# Varying a minibinder against a Pseudomonas SPOR domain-containing protein

Our target is a SPOR domain-containing protein from Pseudomonas.

Target sequence: MPKPAEVAVAKPAAPAPTPAPVKPAQGATATGDWYAQQPASRYALQILGSRSEANIQALVREGGGDYRYFKKVHQGQPLFVLTYGSFASRDAAQAAVKTLPAKLQAGKPWPRTLGSIQQEMRR

Starting minibinder: QEKLAAIHRKLIKLFVRRFREELRELGPAAGNPRAVRRVRRRLMAQLIEDMRVERELLRELEEAEQ

In silico complex, binder last:
């Protein structure tokens, strides 16, 4: 009488879907719209920058949802900057440093306004 | 400073990860010392530039704080 097993399509894993292929990279790679939509007076934690977009993308994938990055021009060259979160005040951002995963805290994040980030992105 | 050193350590870890990946991509050519040296030299130059940039970014952020 092992009938119940049939409903066990078990793993709804239907697809090893696209995750491997494509899309998410855009959501995780360049999130300029998100930064532009943030109120200029809010704060994000700047974690580190790199001339290599691949390096920053790897860090975003490690950290997940509240990590994002933006592109700026620094000394005539592209620079990709990793940030965490959006906070109502500098003190709130500073307090959040204590709650970051240790593996992503190493650089001691720097609080900065979303307005300043928005200005850098325009260049 | 301690903050800068921590960032530099993270950049070095990314360099090592990248180097391992590029060696894997070389396949059999990874047995050629010149090919390996070329990859390492290029990635090291990237690391050095990232470390220099981080020092400047930190200075710029500190100046903006008054």
């Amino acid at each position: 009488m092992p009938k119940p097993a049939e409903v066990a399509v078990a793993k709804p894993a239907a697809p090893a879907p696209t995750p491997a292929p494509v899309k998410p990279a855009q959501g995780a790679t360049a999130t300029g719209d998100w930064y532009a939509q943030q109120p200029a007076s809010r704060y994000a934690l700047q974690i580190l920058g790199s001339r290599s977009e691949a390096n920053i993308q790897a860090l975003v994938r490690e950290g997940g949802g509240d990590y994002r990055y933006f592109k700026k021009v620094h000394q005539g060259q592209p620079l990709f900057v990793l940030t965490y979160g959006s906070f109502a005040s500098r003190d709130a951002a500073q307090a959040a440093v204590k709650t970051l995963p240790a593996k992503l805290q190493a650089g001691k994040p720097w609080p900065r306004t979303l307005g300043s980030i928005q200005q850098e992105m325009r260049r | 400073q301690e903050k800068l050193a921590a960032i530099h350590r993270k950049l070095i870890k990314l360099f090592v990860r990248r180097f391992r990946e590029e060696l894997r991509e070389l396949g059999p050519a990874a047995g050629n010392p010149r090919a390996v040296r070329r990859v390492r030299r290029r990635l090291m130059a990237q690391l050095i530039e990232d470390m220099r940039v981080e020092r400047e970014l930190l200075r710029e952020l500190e100046e903006a704080e008054q």

Every structure and outcome we discuss is predicted, and none is measured.

## Step 1: E to Q at position 54, E to R at position 60

We begin on the binder's second helix, where E54 rests against target L48 and hydrogen-bonds to the G49 backbone, while E60 hydrogen-bonds to target H74. With both mutations, the modelled interaction gets weaker, so the start remains our working design. Q54 keeps the backbone bond, but R60 only grazes H74. That lost bond may contribute, though we cannot separate the two mutations.

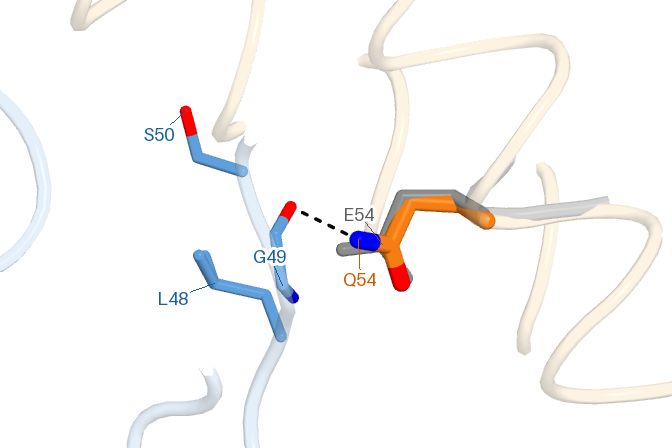
E to Q at position 54 beside target L48, G49 and S50, with the old side chain gray, the new one orange and target residues blue. Here and below, any dashes link polar atoms that lie close in one sampled model; a bond that most other predictions lack is treated as absent in the text.

## Step 2: D to E at position 50, L to F at position 58

Binder D50 hydrogen-bonds to target S50 and the R51 backbone, and binder L58 leans on target W110. This pair scores far below the working design and is dropped. The binder cannot be placed reliably, leaving no new contacts to inspect. Perhaps one or both larger side chains fit poorly.

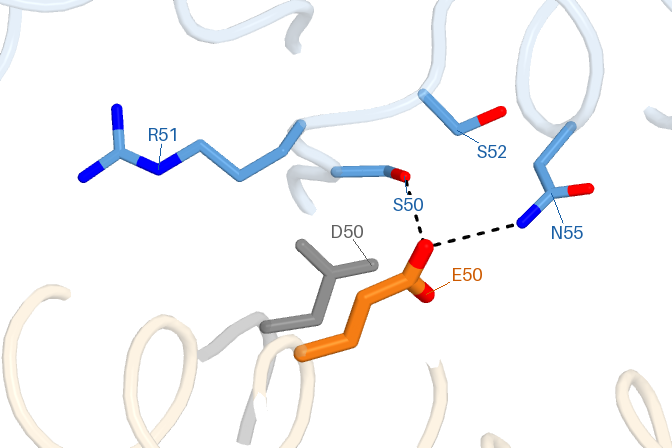
D to E at position 50, near target S50, R51, S52 and N55.

## Step 3: E to N at position 54

Now E54, with its contacts to target L48 and G49, changes alone. The mutation is predicted to stabilize the complex greatly, and we carry it forward. N54 retains the G49 backbone bond, and binder I7 now meets target L48. A shorter, neutral side chain probably makes that bond without the cost of burying a charge.

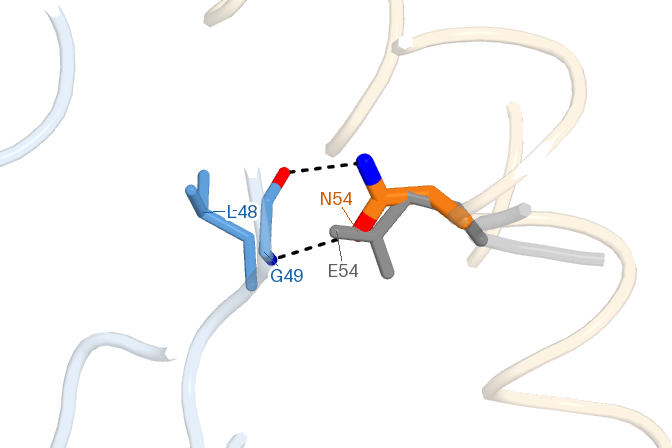
E to N at position 54, beside target L48 and G49.

## Step 4: K to I at position 3, R to K at position 18, Q to D at position 46, E to K at position 62

Binder K3 touches target K108, R18 sits near the like-charged target R61, Q46 grazes target S52 and N55, and binder E62 contacts target W110. The variant scores about level, and we leave it. I3 and K62 keep the same partners, while K18 and D46 hardly engage, suggesting tolerant positions.

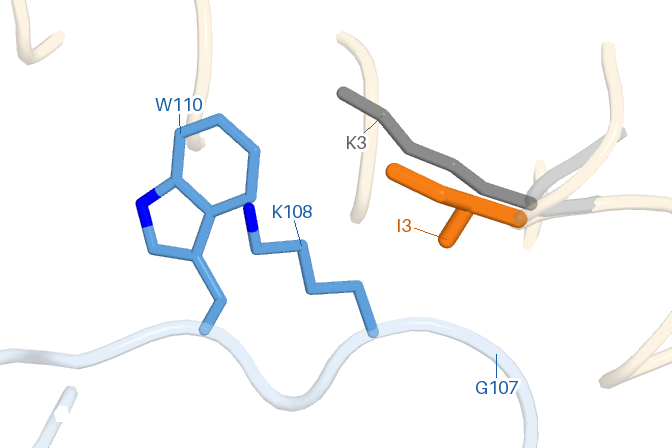
K to I at position 3, with target G107, K108 and W110.

## Step 5: I to Q at position 7

On the first helix, I7 lies against target L48. The modelled interaction hardly changes, so isoleucine stays. Q7 touches target L48 and G107 and hydrogen-bonds to the I47 backbone. That bond may merely repay the cost of taking an amide out of water.

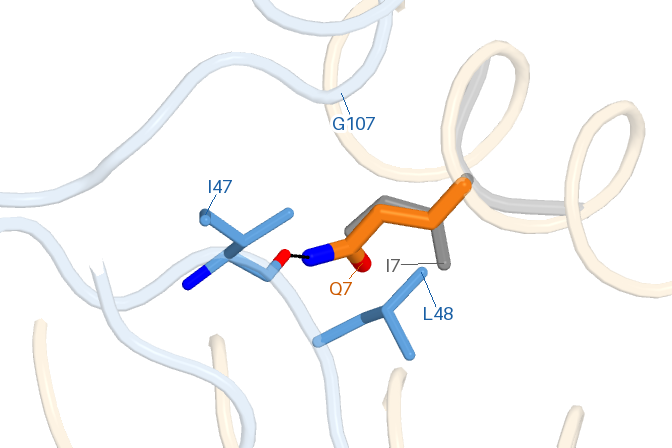
I to Q at position 7, among target I47, L48 and G107.

## Step 6: K to A at position 3, I to Q at position 7, E to R at position 60, L to M at position 61

These four residues contact target K108, L48, H74 and W110, respectively. Predicted stability is about the same, and the working design stands. A3, Q7 and M61 preserve their partners and add contacts around target G107 and K108, while R60 lets go of H74. Either that bond matters little or the additions offset its loss.

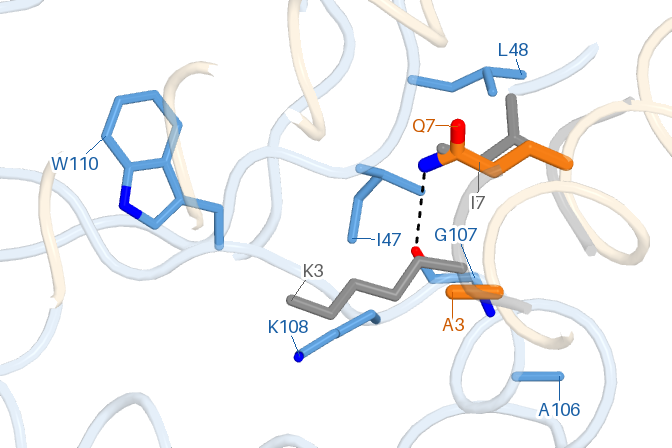
I to Q at position 7 and K to A at position 3, near target L48, G107 and K108.

## Step 7: N to S at position 54, E to H at position 60

N54 hydrogen-bonds to the target's G49 backbone, and E60 to its H74. Here the modelled interaction gets much weaker, and we keep neither mutation. Both replacements scarcely reach their partners, although binder E56 picks up a bond to H74. Serine may be too short for G49, but it is not tested alone.

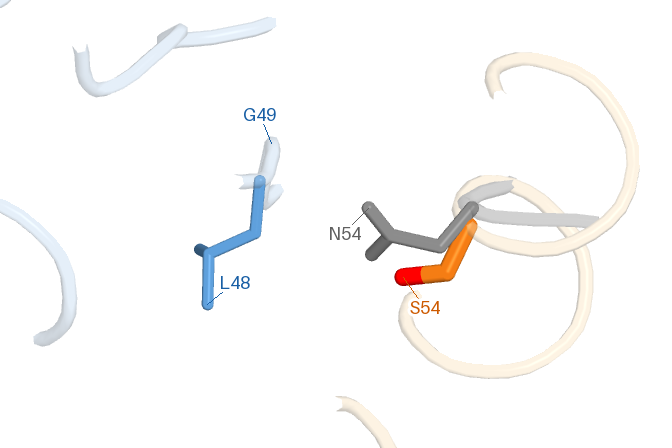
N to S at position 54, beside target L48 and G49.

## Step 8: L to V at position 14, E to D at position 49, L to Y at position 57, E to M at position 60

L14 contacts target N55 and L59, E49 forms a salt bridge with target R51, L57 covers target L79, and E60 bonds to target H74. The set is predicted to destabilize the complex severely and is discarded. V14 and M60 stay by their partners, but D49 loses its bridge, as do binder K10 and E65. Y57 spreads to target residues including K72, R112 and E120. Notice that extra contacts need not help: the bulky ring may be displacing the binder.

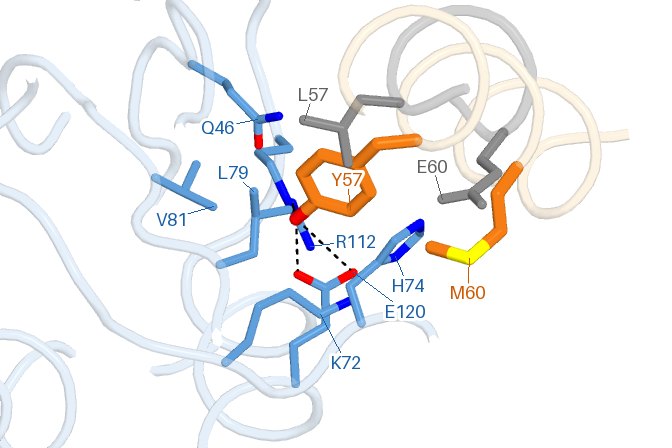
L to Y at position 57 and E to M at position 60, with target H74, L79, R112 and E120.

## Step 9: E to D at position 56, E to D at position 60

E56 brushes target H74 and Q75, while E60 holds the hydrogen bond to H74. Shortening both scores much the same, so the glutamates remain. D56 takes over the bond as D60 disengages, which suggests either position can serve this histidine.

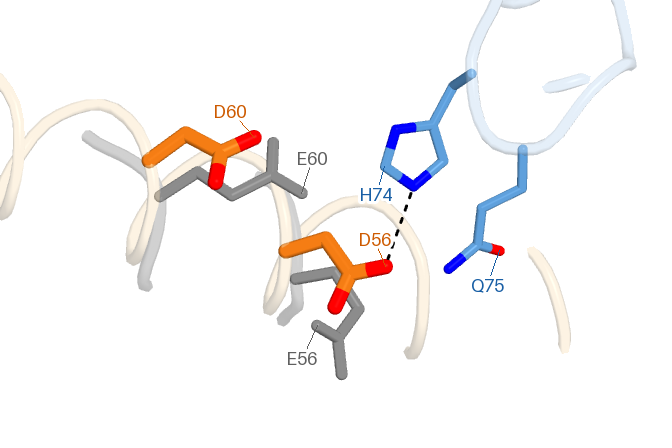
E to D at positions 56 and 60, near target H74 and Q75.

## Step 10: K to E at position 3

Binder K3 sits against target K108. Reversing its charge leaves the modelled interaction essentially unchanged, and we pass it over. E3 touches target G107 and K108 without a salt bridge, so charge seems unimportant here.

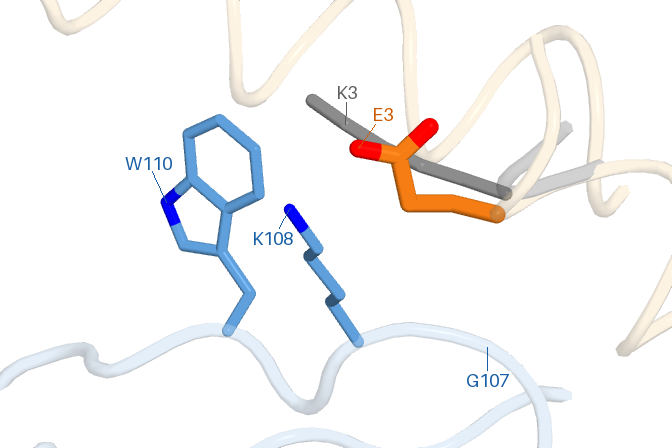
K to E at position 3, with target G107, K108 and W110.

## Step 11: D to Y at position 50

Recall that D50 hydrogen-bonds to target S50 and the R51 backbone. Tyrosine scores far below the working design, so aspartate stays. The ring lies on target G49 and S50 but makes neither bond, and binder I7 loses target L48. This site apparently needs a compact hydrogen-bond acceptor.

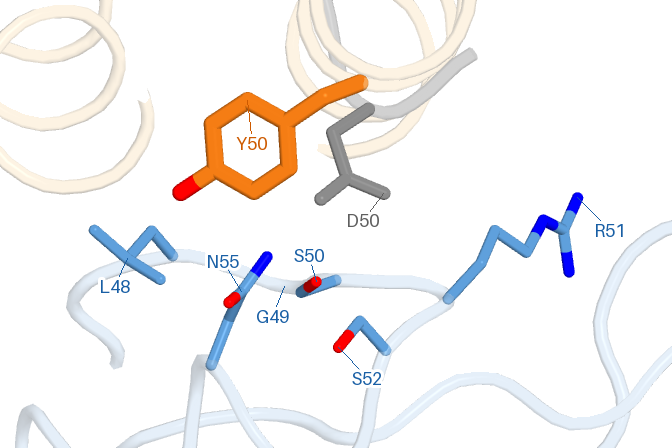
D to Y at position 50, beside target G49, S50 and R51.

## Step 12: K to A at position 3, K to I at position 10

K3 touches target K108, while K10 has a salt bridge to target E62, a bond to the K103 backbone and contact with A106. The modelled interaction gets stronger, and both mutations join the working design. A3 meets target G107, and I10 nestles against target L48 and L59. Since position 3 has been tolerant, covering those leucines is the likelier cause, though neither mutation is isolated.

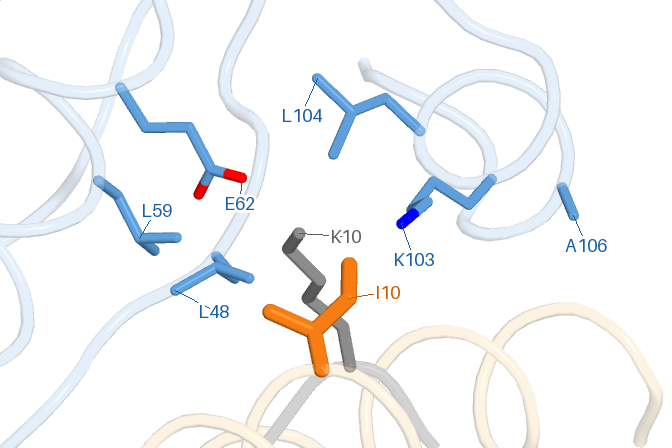
K to I at position 10, among target L48, L59, E62 and K103.

## Step 13: K to E at position 13, L to I at position 14, R to L at position 17, L to R at position 61

K13 has no lasting partner, L14 touches target N55 and L59, R17 pairs with target E62, and L61 rests on target W110. This combination scores above the working design and replaces it. E13 forms a salt bridge with target K103, I14 keeps its neighbors, and L17 gives up the bridge. Binder R61 retains W110 and bonds to the target's K108 backbone, while binder R18 gains a bond to N55. The new polar contacts plausibly outweigh the losses, but the credit belongs to the group.

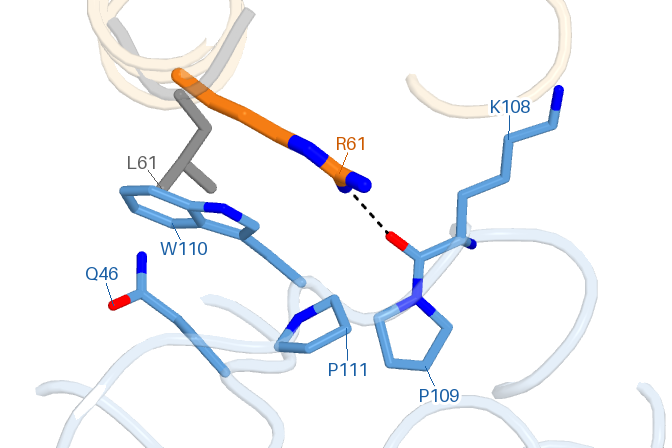
L to R at binder position 61, near target K108, P109 and W110.

## Step 14: A to Y at position 3, E to Q at position 49, V to M at position 53, N to L at position 54

A3 touches target G107 and K108, E49 pairs with target R51, V53 contacts target R51 and L79, and N54 bonds to target G49. A large destabilization is predicted, so nothing carries forward. Y3 keeps its neighbors, but Q49 loses the salt bridge, M53 leaves L79, and L54 disengages. Losing the G49 bond is a plausible cause, echoing step 7.

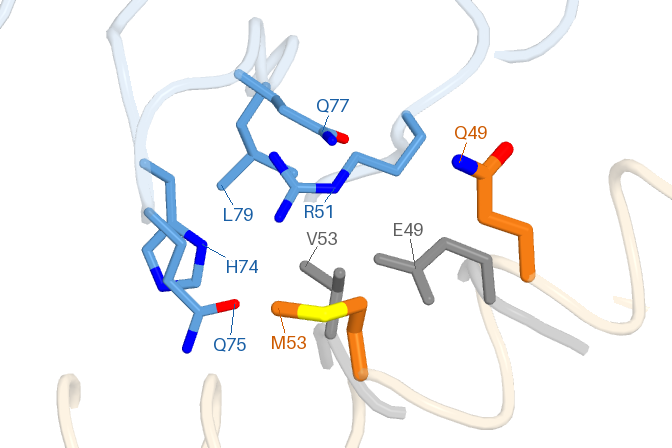
V to M at position 53 and E to Q at position 49, with target R51, Q75 and L79.

## Step 15: L to R at position 17, G to R at position 31

L17 only skims target A58 and E62, and G31, in the binder's loop, has no regular partner. We see no real shift in predicted stability and adopt neither mutation. R31 stays unengaged, and R17 restores the bridge to target E62 while binder R18 loses target A54 and N55. Those effects may cancel.

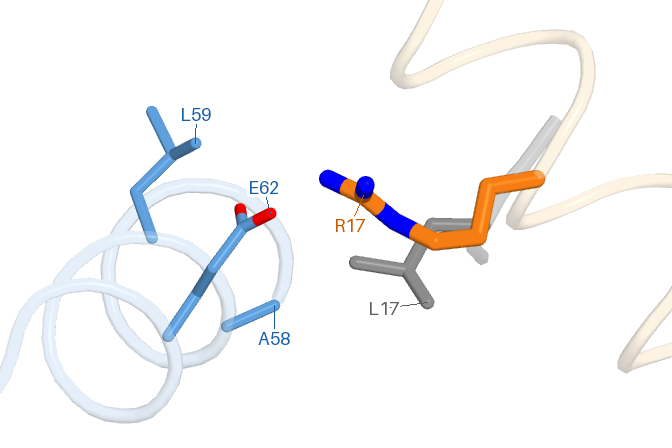
L to R at position 17, beside target A58, L59 and E62.

## Step 16: R to M at position 18

R18 lies against target A54 and hydrogen-bonds to N55. Methionine scores on a par with it, so arginine stays. M18 makes only glancing contact, and binder E21 loses its salt bridge to target R61, suggesting that this edge contributes little.

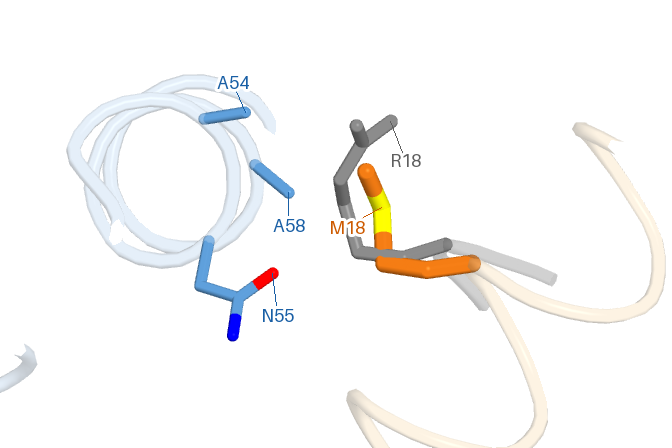
R to M at position 18, near target A54, N55 and A58.

## The resulting design and what the target asks for

The best design combines the mutations of steps 3, 12 and 13. It scores far above the start, and its interface is predicted with confidence.

Final sequence: QEALAAIHRILIEIFVLRFREELRELGPAAGNPRAVRRVRRRLMAQLIEDMRVNRELLREREEAEQ

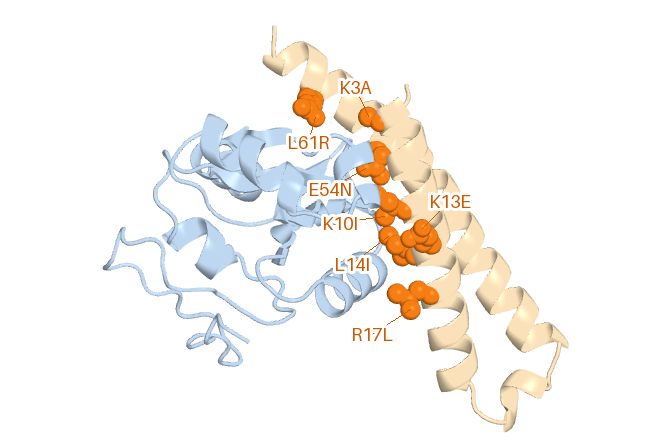
The whole final complex, with the target pale blue, the binder pale orange and side chains that differ from the start as orange spheres.

So what do the predictions favor? At the center, they favor short polar side chains, binder D50 and N54, hydrogen-bonded to the target stretch from G49 to R51. Around them belong moderately sized hydrophobic residues: I10 against target L48 and L104, I14 against target L59, and V53 and L57 over target L79. Farther out, binder E49 and E13 pair with target R51 and K103, and binder R61 reaches the target's K108 backbone and W110. Support for these surrounding positions comes from grouped mutations, while positions 3, 7 and 18 appear tolerant.

The predictions disfavor tyrosine at position 50, and combinations that lengthen D50, surrender the bond at position 54, or enlarge L57 while shortening E49.